Changes in a nanobody against a Se/S carrier-like protein

The target is a putative Se/S carrier protein-like domain-containing protein from Clostridium, and the sequence used may be one domain of it: MISVQYYIVTFINTHEAIKAESEAKKVDMKFNVIPTPTQISKSCGISLKVDEENMPKIYELIEADKIVYKNIYYKNENNEIEVIK

The starting nanobody, with residues numbered sequentially along the chain: EVQLVESGGGLVEAGGSLRLSCVASGLKPDILGLAWFRQVPGQEREFVSHIGRYRGSTYYADSVKGRFTISRDNAKNAMYLQMNELKPDDTAVYYCAASSSLSRGEVSPSEIDFWGQGTQVTVSS

This is the structural model for those sequences.
């Protein structure tokens, strides 16, 4: 299983994070709510963990103005975090 | 490797129509928009139209509204520009473009991450 590789969607505040969780549930996409990794600063402490195959649904929600995110990161198998957006 | 390949350009009389196609390959999921730009020699690339990758939101430059229609076919990884009521002022090289940025309106050339090679459209009077 390569579950250690995933995307992290962060938010400016808890309101936007809760809204994003709600919108993700409405479209029945797979995701997890996680504590924002300590390597990521100046973000709300709650983030969405999303695998690669579900990222198109995140981008669709962003385009529809249903999710307002701060940043999107990719965490690789070596636990290194790269800023995507 | 990202590749954008335009086709459909040519010579057409004023009032005529052309349909441009752009086939995209290698686009990563974080490419959020596809666009058409055009360029007359000696001028900067001018925004024509833009379509959102995931929901198909469309935007047009004022100079082409009502005459041009942008569309996409996700199954073919293709974008199209239907150009009707063509005018000599529409003569230009047309470029397919892809951006990782999401804009709610006109797209600047500086927001473009990938460009196609261009296809010539010539409108004779």
């Amino acid at each position: 299983m390569i579950s250690v590789q995933y995307y992290i969607v962060t938010f400016i505040n808890t309101h936007e994070a809760i809204k994003a969780e709600s919108e993700a549930k409405k479209v029945d996409m797979k995701f997890n709510v996680i504590p924002t990794p300590t390597q990521i600063s100046k973000s709300c402490g709650i983030s969405l963990k999303v695998d690669e195959e579900n990222m198109p649904k995140i981008y669709e929600l962003i385009e529809a103005d249903k999710i307002v995110y701060k940043n999107i990161y990719y965490k690789n198998e070596n636990n290194e975090i790269e800023v995507i957006k | 490797e990202v590749q954008l390949v335009e086709s459909g350009g040519g010579l057409v009389e004023a009032g005529g129509s052309l349909r441009l196609s752009c086939v995209a390959s290698g686009l990563k999921p974080d490419i959020l928009g596809l666009a058409w730009f055009r360029q007359v020699p000696g001028q900067e690339r001018e925004f024509v139209s833009h379509i959102g990758r995931y929901r198909g939101s469309t935007y047009y430059a004022d100079s082409v509204k009502g005459r041009f229609t942008i569309s996409r076919d996700n199954a073919k990884n293709a974008m199209y520009l239907q150009m009707n009521e063509l005018k000599p002022d529409d003569t230009a090289v047309y470029y397919c473009a892809a951006s990782s940025s999401l804009s709610r309106g006109e797209v600047s050339p500086s927001e473009i991450d990938f460009w196609g090679q261009g296809t010539q459209v010539t409108v004779s009077s």

Every structure and every change in binding described here is computed by a structure prediction model; nothing is measured in the lab.

1. Problem: The starting design is the first template. What does changing Gly52 to Arg together with Leu102 to Phe do to the binder's affinity for the target?
Solution: Raises it, by prediction, and the double mutant becomes the template. Position 52 is in CDR2, where Gly52 makes only marginal contact with the target's Glu63. Arg52 forms a salt bridge with that residue, a natural match of opposite charges and a likely part of the gain. Position 102 is in CDR3. Leu102 packs against the target's Ile62 and Glu63, while Phe102 shows no lasting contact in this model. Elsewhere, the binder's Arg55 trades a backbone hydrogen bond to Glu63 for one from its side chain to Glu63's backbone, and Tyr54 loses its own backbone bond there. The two changes arrive together, so neither can claim the credit alone.

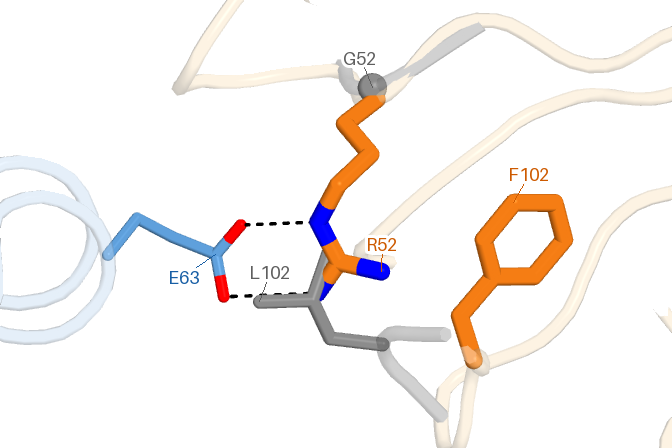
Gly52 to Arg and Leu102 to Phe, with the old side chains in gray, the new ones in orange and the target's Glu63 in blue. Here and below, any dashes link polar atoms that lie close in one sampled model; some don't hold up in repeat predictions, and the text doesn't count them.

2. Problem: Take the new template, with Arg52 and Phe102. How would changing Arg52 to Phe and Arg104 to Trp change the interaction with the target?
Solution: It would weaken it severely, according to the prediction, so the template stays. In the template both arginines meet acid: Arg52 in CDR2 pairs with the target's Glu63, and Arg104 in CDR3 with its Asp65. Phe and Trp are large and aromatic but carry no charge, so neither can form a salt bridge. That loss is a plausible reason for the result. The mutant has no dependable modelled placement on the target, so its new contacts cannot be read, and the harm cannot be divided between the two positions.

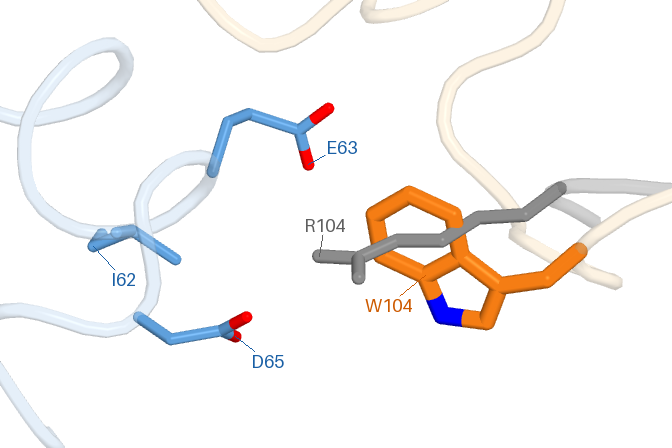
Arg104 to Trp, with the target's Ile62, Glu63 and Asp65 drawn.

3. Problem: Would changing Pro29 to Phe and Arg55 to Tyr disrupt binding to the target?
Solution: Yes, binding is badly disrupted in the prediction, and the template is unchanged. Pro29, in CDR1, packs against the target's Glu52, Met55, Pro56 and Tyr59. Arg55, in CDR2, uses its side chain to hydrogen-bond the backbone of Glu63. With both replaced, the model finds no reliable way to seat the binder. Proline is compact and nonpolar; Phe is nonpolar but much bulkier, and that size may be hard to fit here. This is only a suspicion, because position 55 changes at the same time.

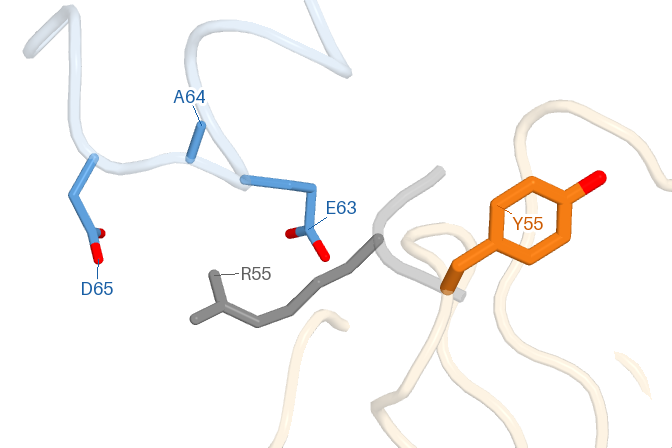
Arg55 to Tyr, with the target's Glu63, Ala64 and Asp65 drawn.

4. Problem: What does changing Pro29 to Asn along with its neighbor Asp30 to Phe do to the binder's affinity for the target?
Solution: Lowers it by a wide margin, as predicted, and the template holds its place. Both residues are in CDR1. Pro29 has the same four helix neighbors as before, while Asp30 packs against the target's Tyr59 and Ile84 and makes a backbone hydrogen bond to Lys85. The mutant's placement is too uncertain to show what replaces these contacts. One possible reason is that the pair reverses the local character: a polar side chain stands where a nonpolar one packed, and a nonpolar one where there was a negative charge near a lysine. Which change matters more is not known.

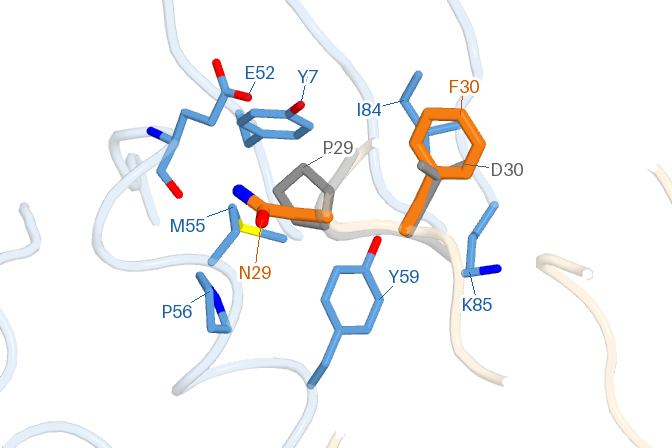
Pro29 to Asn and Asp30 to Phe, with the target's Tyr7, Glu52, Met55, Pro56, Tyr59, Ile84 and Lys85 drawn.

5. Problem: How would changing Ser100 to Gly, on its own, change the interaction with the target?
Solution: It likely wouldn't change it; the predicted affinity is about the same, and the template is kept. Ser100 is in CDR3, and its recorded contact is a backbone hydrogen bond to the target's Lys85. Gly100 makes the same bond. Since the backbone and not the side chain does this work, losing the serine hydroxyl may cost little here.

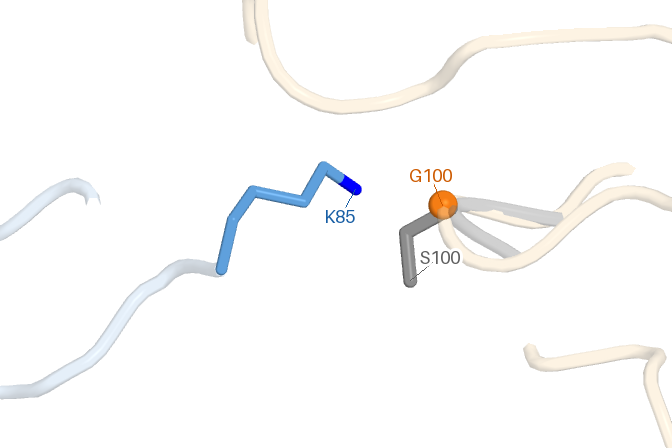
Ser100 to Gly, with the target's Lys85 drawn.

6. Problem: Would changing Tyr54 to Ile disrupt binding to the target?
Solution: Yes, the prediction shows binding strongly disrupted, and the template remains. Tyr54, in CDR2, lies across a run of the target's helical residues, packing against Pro56, Tyr59, Glu60 and Glu63. Ile is also hydrophobic, but it is smaller and has no aromatic ring, so it probably cannot cover the same mixed surface. No trustworthy placement comes out of the model for this mutant. As this is a single change, the loss belongs to position 54.

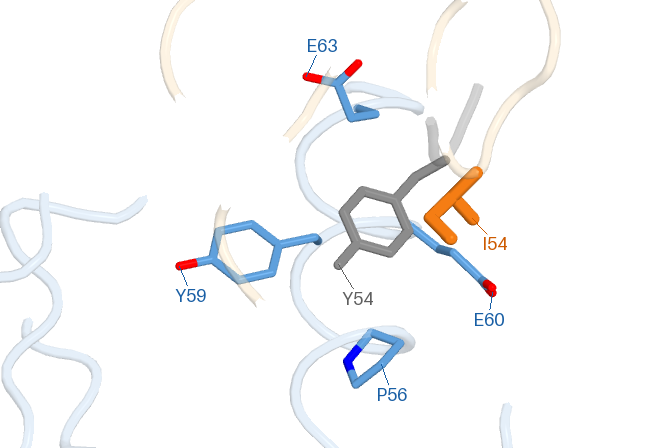
Tyr54 to Ile, with the target's Pro56, Tyr59, Glu60 and Glu63 drawn.

7. Problem: Return to Ser100 in CDR3. What does changing it to Ala do to the binder's affinity for the target?
Solution: Lowers it greatly, in the prediction, and the template does not change. Ser100 again starts with its backbone hydrogen bond to the target's Lys85, but with Ala100 the binder is no longer placed with any confidence. The contacts don't explain this. Ala lacks the hydroxyl, but so does Gly, which is tolerated at this position, and Ala is no bulkier than Ser. The result is best held as a caution, without a chemical rule attached.

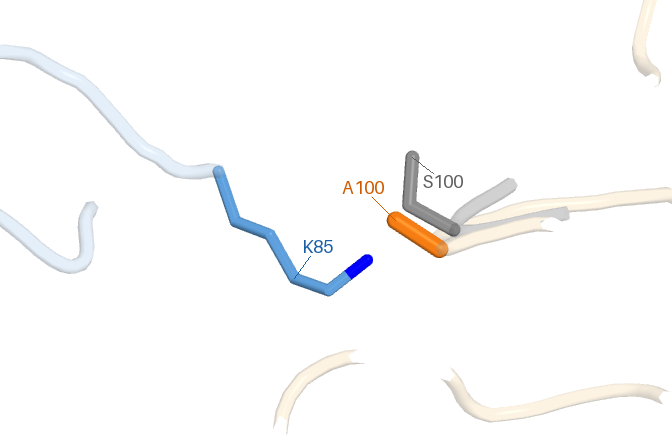
Ser100 to Ala, with the target's Lys85 drawn.

8. Problem: How would changing Asp30 to Glu and Gly33 to Leu, both in CDR1, change the interaction with the target?
Solution: It would strengthen it markedly, by prediction, and both changes are carried into the template. Glu30 still packs against the target's Tyr59 and Ile84, though the backbone hydrogen bond to Lys85 is gone. Position 33 has no lasting contact with the target before or after. Other contacts shift: Pro29 now packs against Tyr7, and Phe102 against Ile62 and Glu63, while Leu32 loses Lys85 and Arg55 loses its bond to Glu63's backbone. Glu keeps the negative charge of Asp on a longer side chain, which may suit this site, but Leu33 could also contribute indirectly.

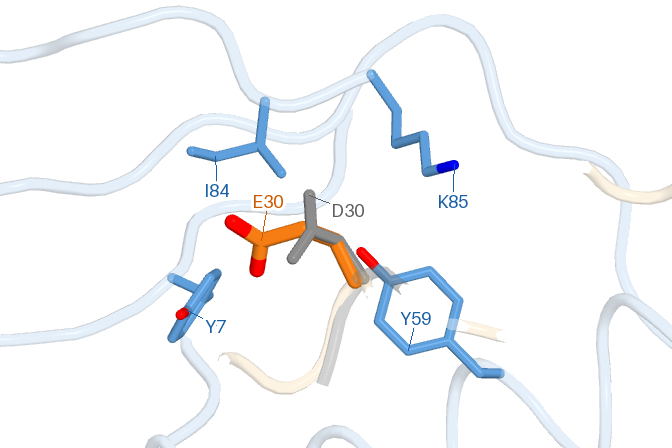
Asp30 to Glu, with the target's Tyr7, Tyr59, Ile84 and Lys85 drawn.

9. Problem: Would changing Glu30 to Tyr and Phe102 to Leu disrupt binding to the target?
Solution: Yes, binding is heavily disrupted in the model, and the template stands. Glu30 packs against the target's Tyr59 and Ile84. Phe102, in CDR3, now touches Tyr59, Ile62, Glu63 and Lys85, a wider set than in the earlier template. The mutant gives no firm placement to compare. Tyr removes the negative charge at 30 and Leu removes the aromatic ring at 102; either loss could hurt, and this mutant cannot separate them.

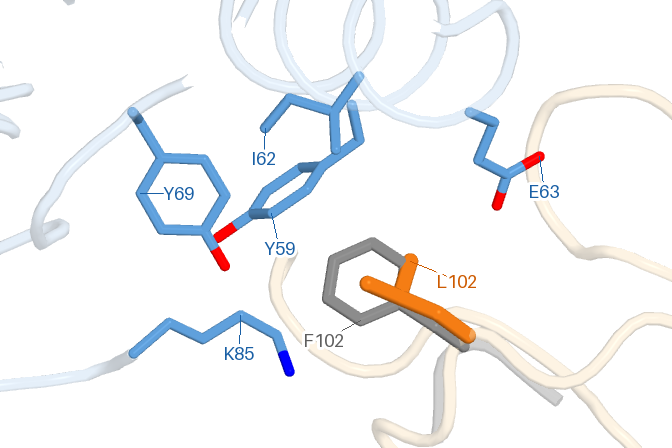
Phe102 to Leu, with the target's Tyr59, Ile62, Glu63, Tyr69 and Lys85 drawn.

10. Problem: What does changing Pro29 to Trp and Tyr54 to Pro do to the binder's affinity for the target?
Solution: Lowers it sharply, as predicted, so the template is retained. Pro29 packs against the target's Tyr7, Glu52 and Met55, and Tyr54 against Pro56, Tyr59 and Glu60. The model offers no settled position for the mutant. The loss of the ring at 54 is a likely contributor, since Ile there also fares badly. Trp is far larger than Pro and may add to the trouble at 29, but that is not isolated.

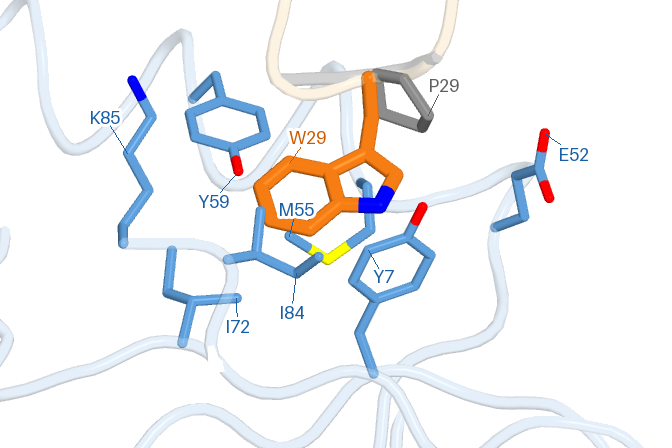
Pro29 to Trp, with the target's Tyr7, Glu52, Met55, Tyr59, Ile72, Ile84 and Lys85 drawn.

11. Problem: How would changing Glu30 back to Asp, while Leu33 stays, change the interaction with the target?
Solution: It would weaken it, the prediction says, and Glu30 remains in the template. Asp30 keeps its packing against the target's Ile84 and regains the backbone hydrogen bond to Lys85, but loses Tyr59. Nearby, Pro29 lets go of Tyr7. Both side chains are negatively charged, so the difference probably lies in length: the longer Glu seems to suit this surface better. This single change shows that Glu30 helps in the presence of Leu33; what Leu33 adds is still untested.

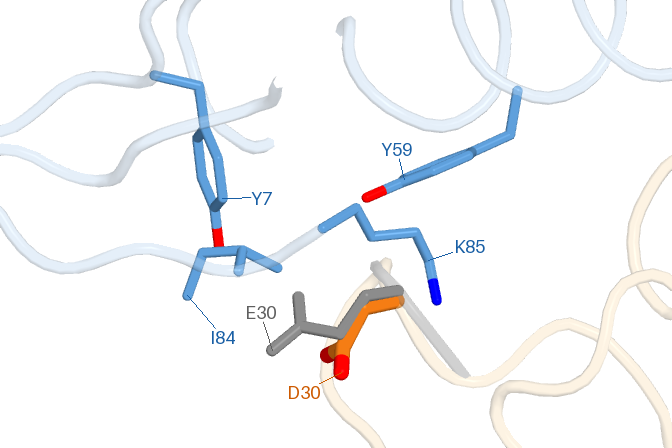
Glu30 to Asp, with the target's Tyr7, Tyr59, Ile84 and Lys85 drawn.

12. Problem: Would changing Arg55 to Tyr, this time alone, disrupt binding to the target?
Solution: No, it enhances binding in the prediction, and Tyr55 joins the template. Arg55, in CDR2, packs against the target's Glu63 and Ala64, and Tyr55 packs against the same two residues. Elsewhere, Phe102 gains Tyr69 and Tyr54 gives up Glu60. The contacts at position 55 hardly differ, so they don't explain the gain, though they do suggest that a positive charge is not required here. The same change accompanies a severe loss when paired with Phe29, but that test uses an earlier template, so the comparison is not clean.

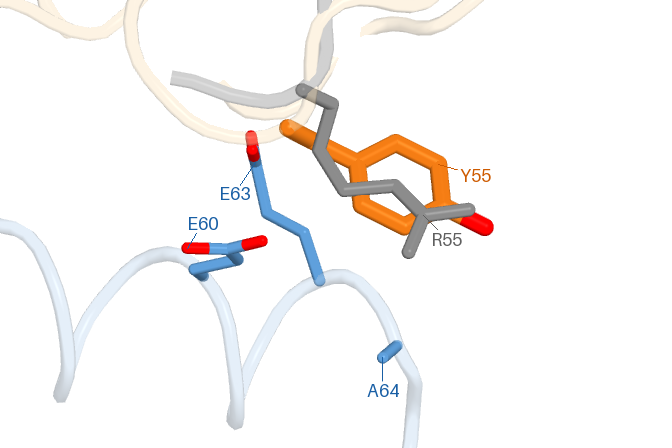
Arg55 to Tyr, with the target's Glu60, Glu63 and Ala64 drawn.

13. Problem: What does changing Tyr55 to Pro do to the binder's affinity for the target?
Solution: Lowers it, by prediction, and Tyr55 stays in the template. Tyr55 packs against the target's Glu63 and Ala64; Pro55 loses both and only grazes Glu60. Two neighbors pick up contacts, Pro29 with Tyr59 and Tyr54 with Glu60, but these do not make up the difference. Proline is smaller and has no aromatic ring, so it likely offers too little surface at this position.

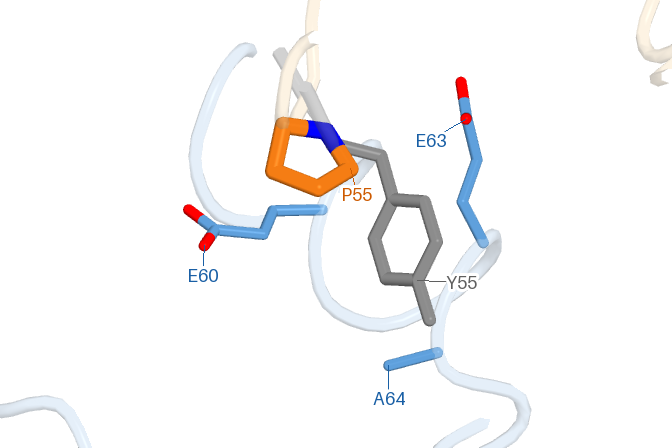
Tyr55 to Pro, with the target's Glu60, Glu63 and Ala64 drawn.

14. Problem: How would changing Pro29 to Asn and Tyr55 to Pro change the interaction with the target?
Solution: It would weaken it drastically, in the model's estimate, and the template is untouched. Pro29 packs against the target's Tyr7, Glu52 and Met55, and Tyr55 against Glu63 and Ala64. No credible placement is found for the mutant. Pro55 alone, on this same template, costs less, so Asn29 appears to deepen the loss. A polar side chain is probably a poor replacement for the compact, nonpolar proline.

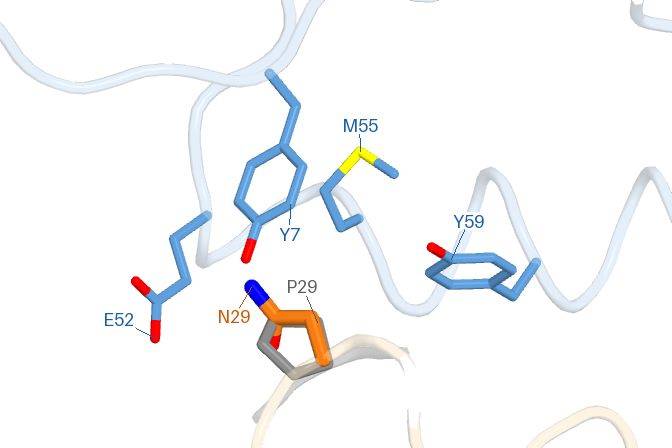
Pro29 to Asn, with the target's Tyr7, Glu52, Met55 and Tyr59 drawn.

15. Problem: Would changing Tyr55 to Ile and Phe102 to Trp disrupt binding to the target?
Solution: Yes, predicted binding is severely disrupted, and the template carries on. Tyr55 holds the target's Glu63 and Ala64, while Phe102 packs against Tyr59, Ile62, Glu63, Tyr69 and Lys85. The mutant's pose is too doubtful to show what becomes of them. Ile gives up the ring at 55. Trp keeps an aromatic character at 102 but is larger than Phe, and may be too large for this spot. The pair leaves the blame undivided.

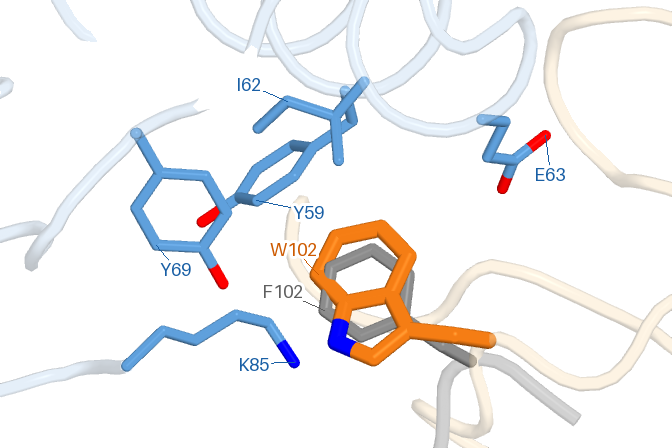
Phe102 to Trp, with the target's Tyr59, Ile62, Glu63, Tyr69 and Lys85 drawn.

16. Problem: What does changing Phe102 to Ile, with nothing else altered, do to the binder's affinity for the target?
Solution: Lowers it, according to the prediction, and Phe102 is kept. Phe102 touches five target residues, from Tyr59, Ile62 and Glu63 on the helix to Tyr69 and Lys85 beyond it. Ile102 holds none of them steadily. Ile is hydrophobic too, so greasiness alone seems insufficient; the flat aromatic ring is the likely difference. Here the loss can be assigned to position 102.

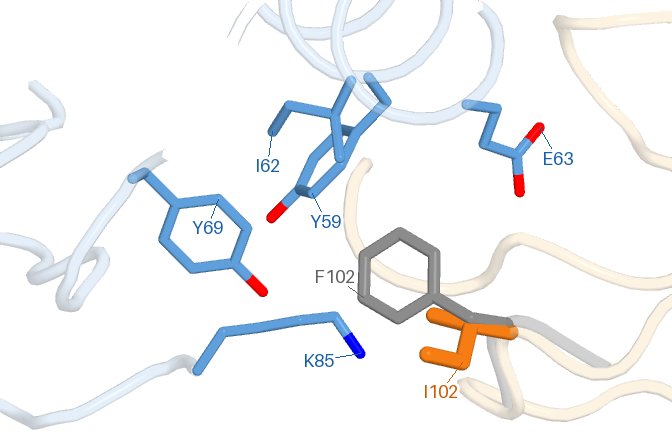
Phe102 to Ile, with the target's Tyr59, Ile62, Glu63, Tyr69 and Lys85 drawn.

17. Problem: How would changing Phe102 to Arg and Arg104 to Pro, both in CDR3, change the interaction with the target?
Solution: It would weaken it very strongly, by prediction, leaving the template as it is. Arg102 keeps only fleeting contact with the target's Ile62 and Tyr69. Arg104 uses its side chain to hydrogen-bond the backbone of Glu63, and Pro104, whose side chain cannot form such a bond, has no lasting contact. The damage spreads: Glu30 loses Tyr59 and Ser100 loses its backbone bond to Lys85, with only Tyr54 gaining Glu60. The two changes share responsibility.

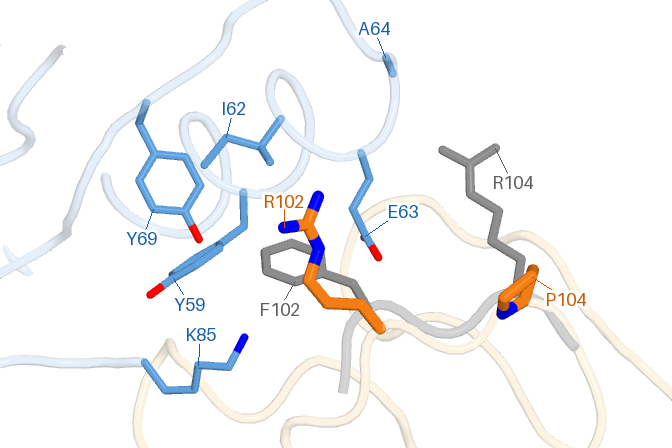
Phe102 to Arg and Arg104 to Pro, with the target's Tyr59, Ile62, Glu63, Ala64, Tyr69 and Lys85 drawn.

18. Problem: Would changing Glu106 to Ala disrupt binding to the target?
Solution: No, binding looks undisturbed in the prediction, and the template is kept. Glu106 is in CDR3 but has no steady contact with the target, and neither does Ala106. Removing a charge that meets nothing on the target would be expected to matter little.

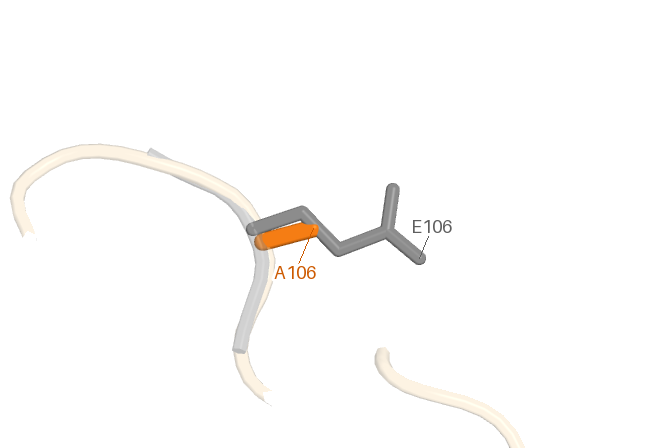
Glu106 to Ala, with no target residue close enough to be drawn.

The best design overall is the last template, which carries Glu30, Leu33, Arg52, Tyr55 and Phe102 and is predicted to bind far better than the starting nanobody: EVQLVESGGGLVEAGGSLRLSCVASGLKPEILLLAWFRQVPGQEREFVSHIRRYYGSTYYADSVKGRFTISRDNAKNAMYLQMNELKPDDTAVYYCAASSSFSRGEVSPSEIDFWGQGTQVTVSS

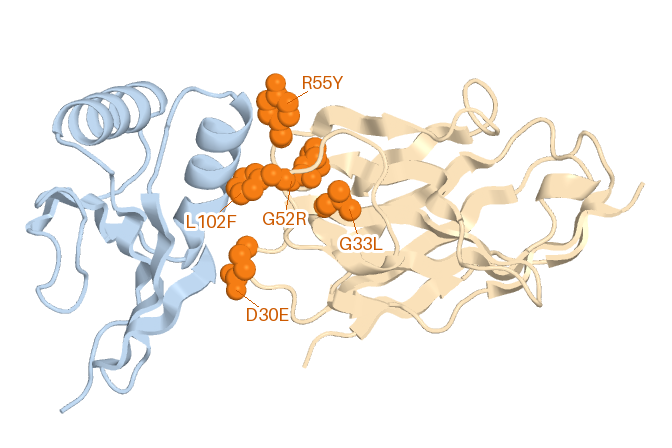
The whole final complex, with the target in pale blue, the binder in pale orange and the side chains that differ from the start as orange spheres.

What does this target want from a binder? The predictions favor aromatic side chains along its helix. Phe102 reaches from Tyr59, Ile62 and Glu63 to Tyr69 and Lys85, and Ile alone is worse there; Leu, Trp and Arg also fail, though only in pairs. Tyr54 covers Pro56 and Tyr59, and Ile in its place is very costly. At position 55, Tyr is preferred to Arg and to Pro.

The target's acidic residues favor positive or hydrogen-bonding partners. Arg52 pairs with Glu63, and Arg104 bonds to the backbone of the same residue. Replacing either is only tried alongside another change, so their separate worth is less certain.

In CDR1, position 30 favors Glu over the shorter Asp, near Tyr7, Tyr59 and Ile84. Pro29, against Tyr7, Glu52 and Met55, is best left compact and nonpolar: Phe, Trp and Asn all accompany severe losses, always with a second change. Leu33 arrives with a large gain, but its own share is unknown.

Ser100 deserves care, since Gly is tolerated and Ala is not, for no visible reason. Position 106 appears free to vary, at least to Ala. The changes to avoid are those that strip the aromatic rings from 54, 55 or 102, or that put a bulky or polar side chain at 29.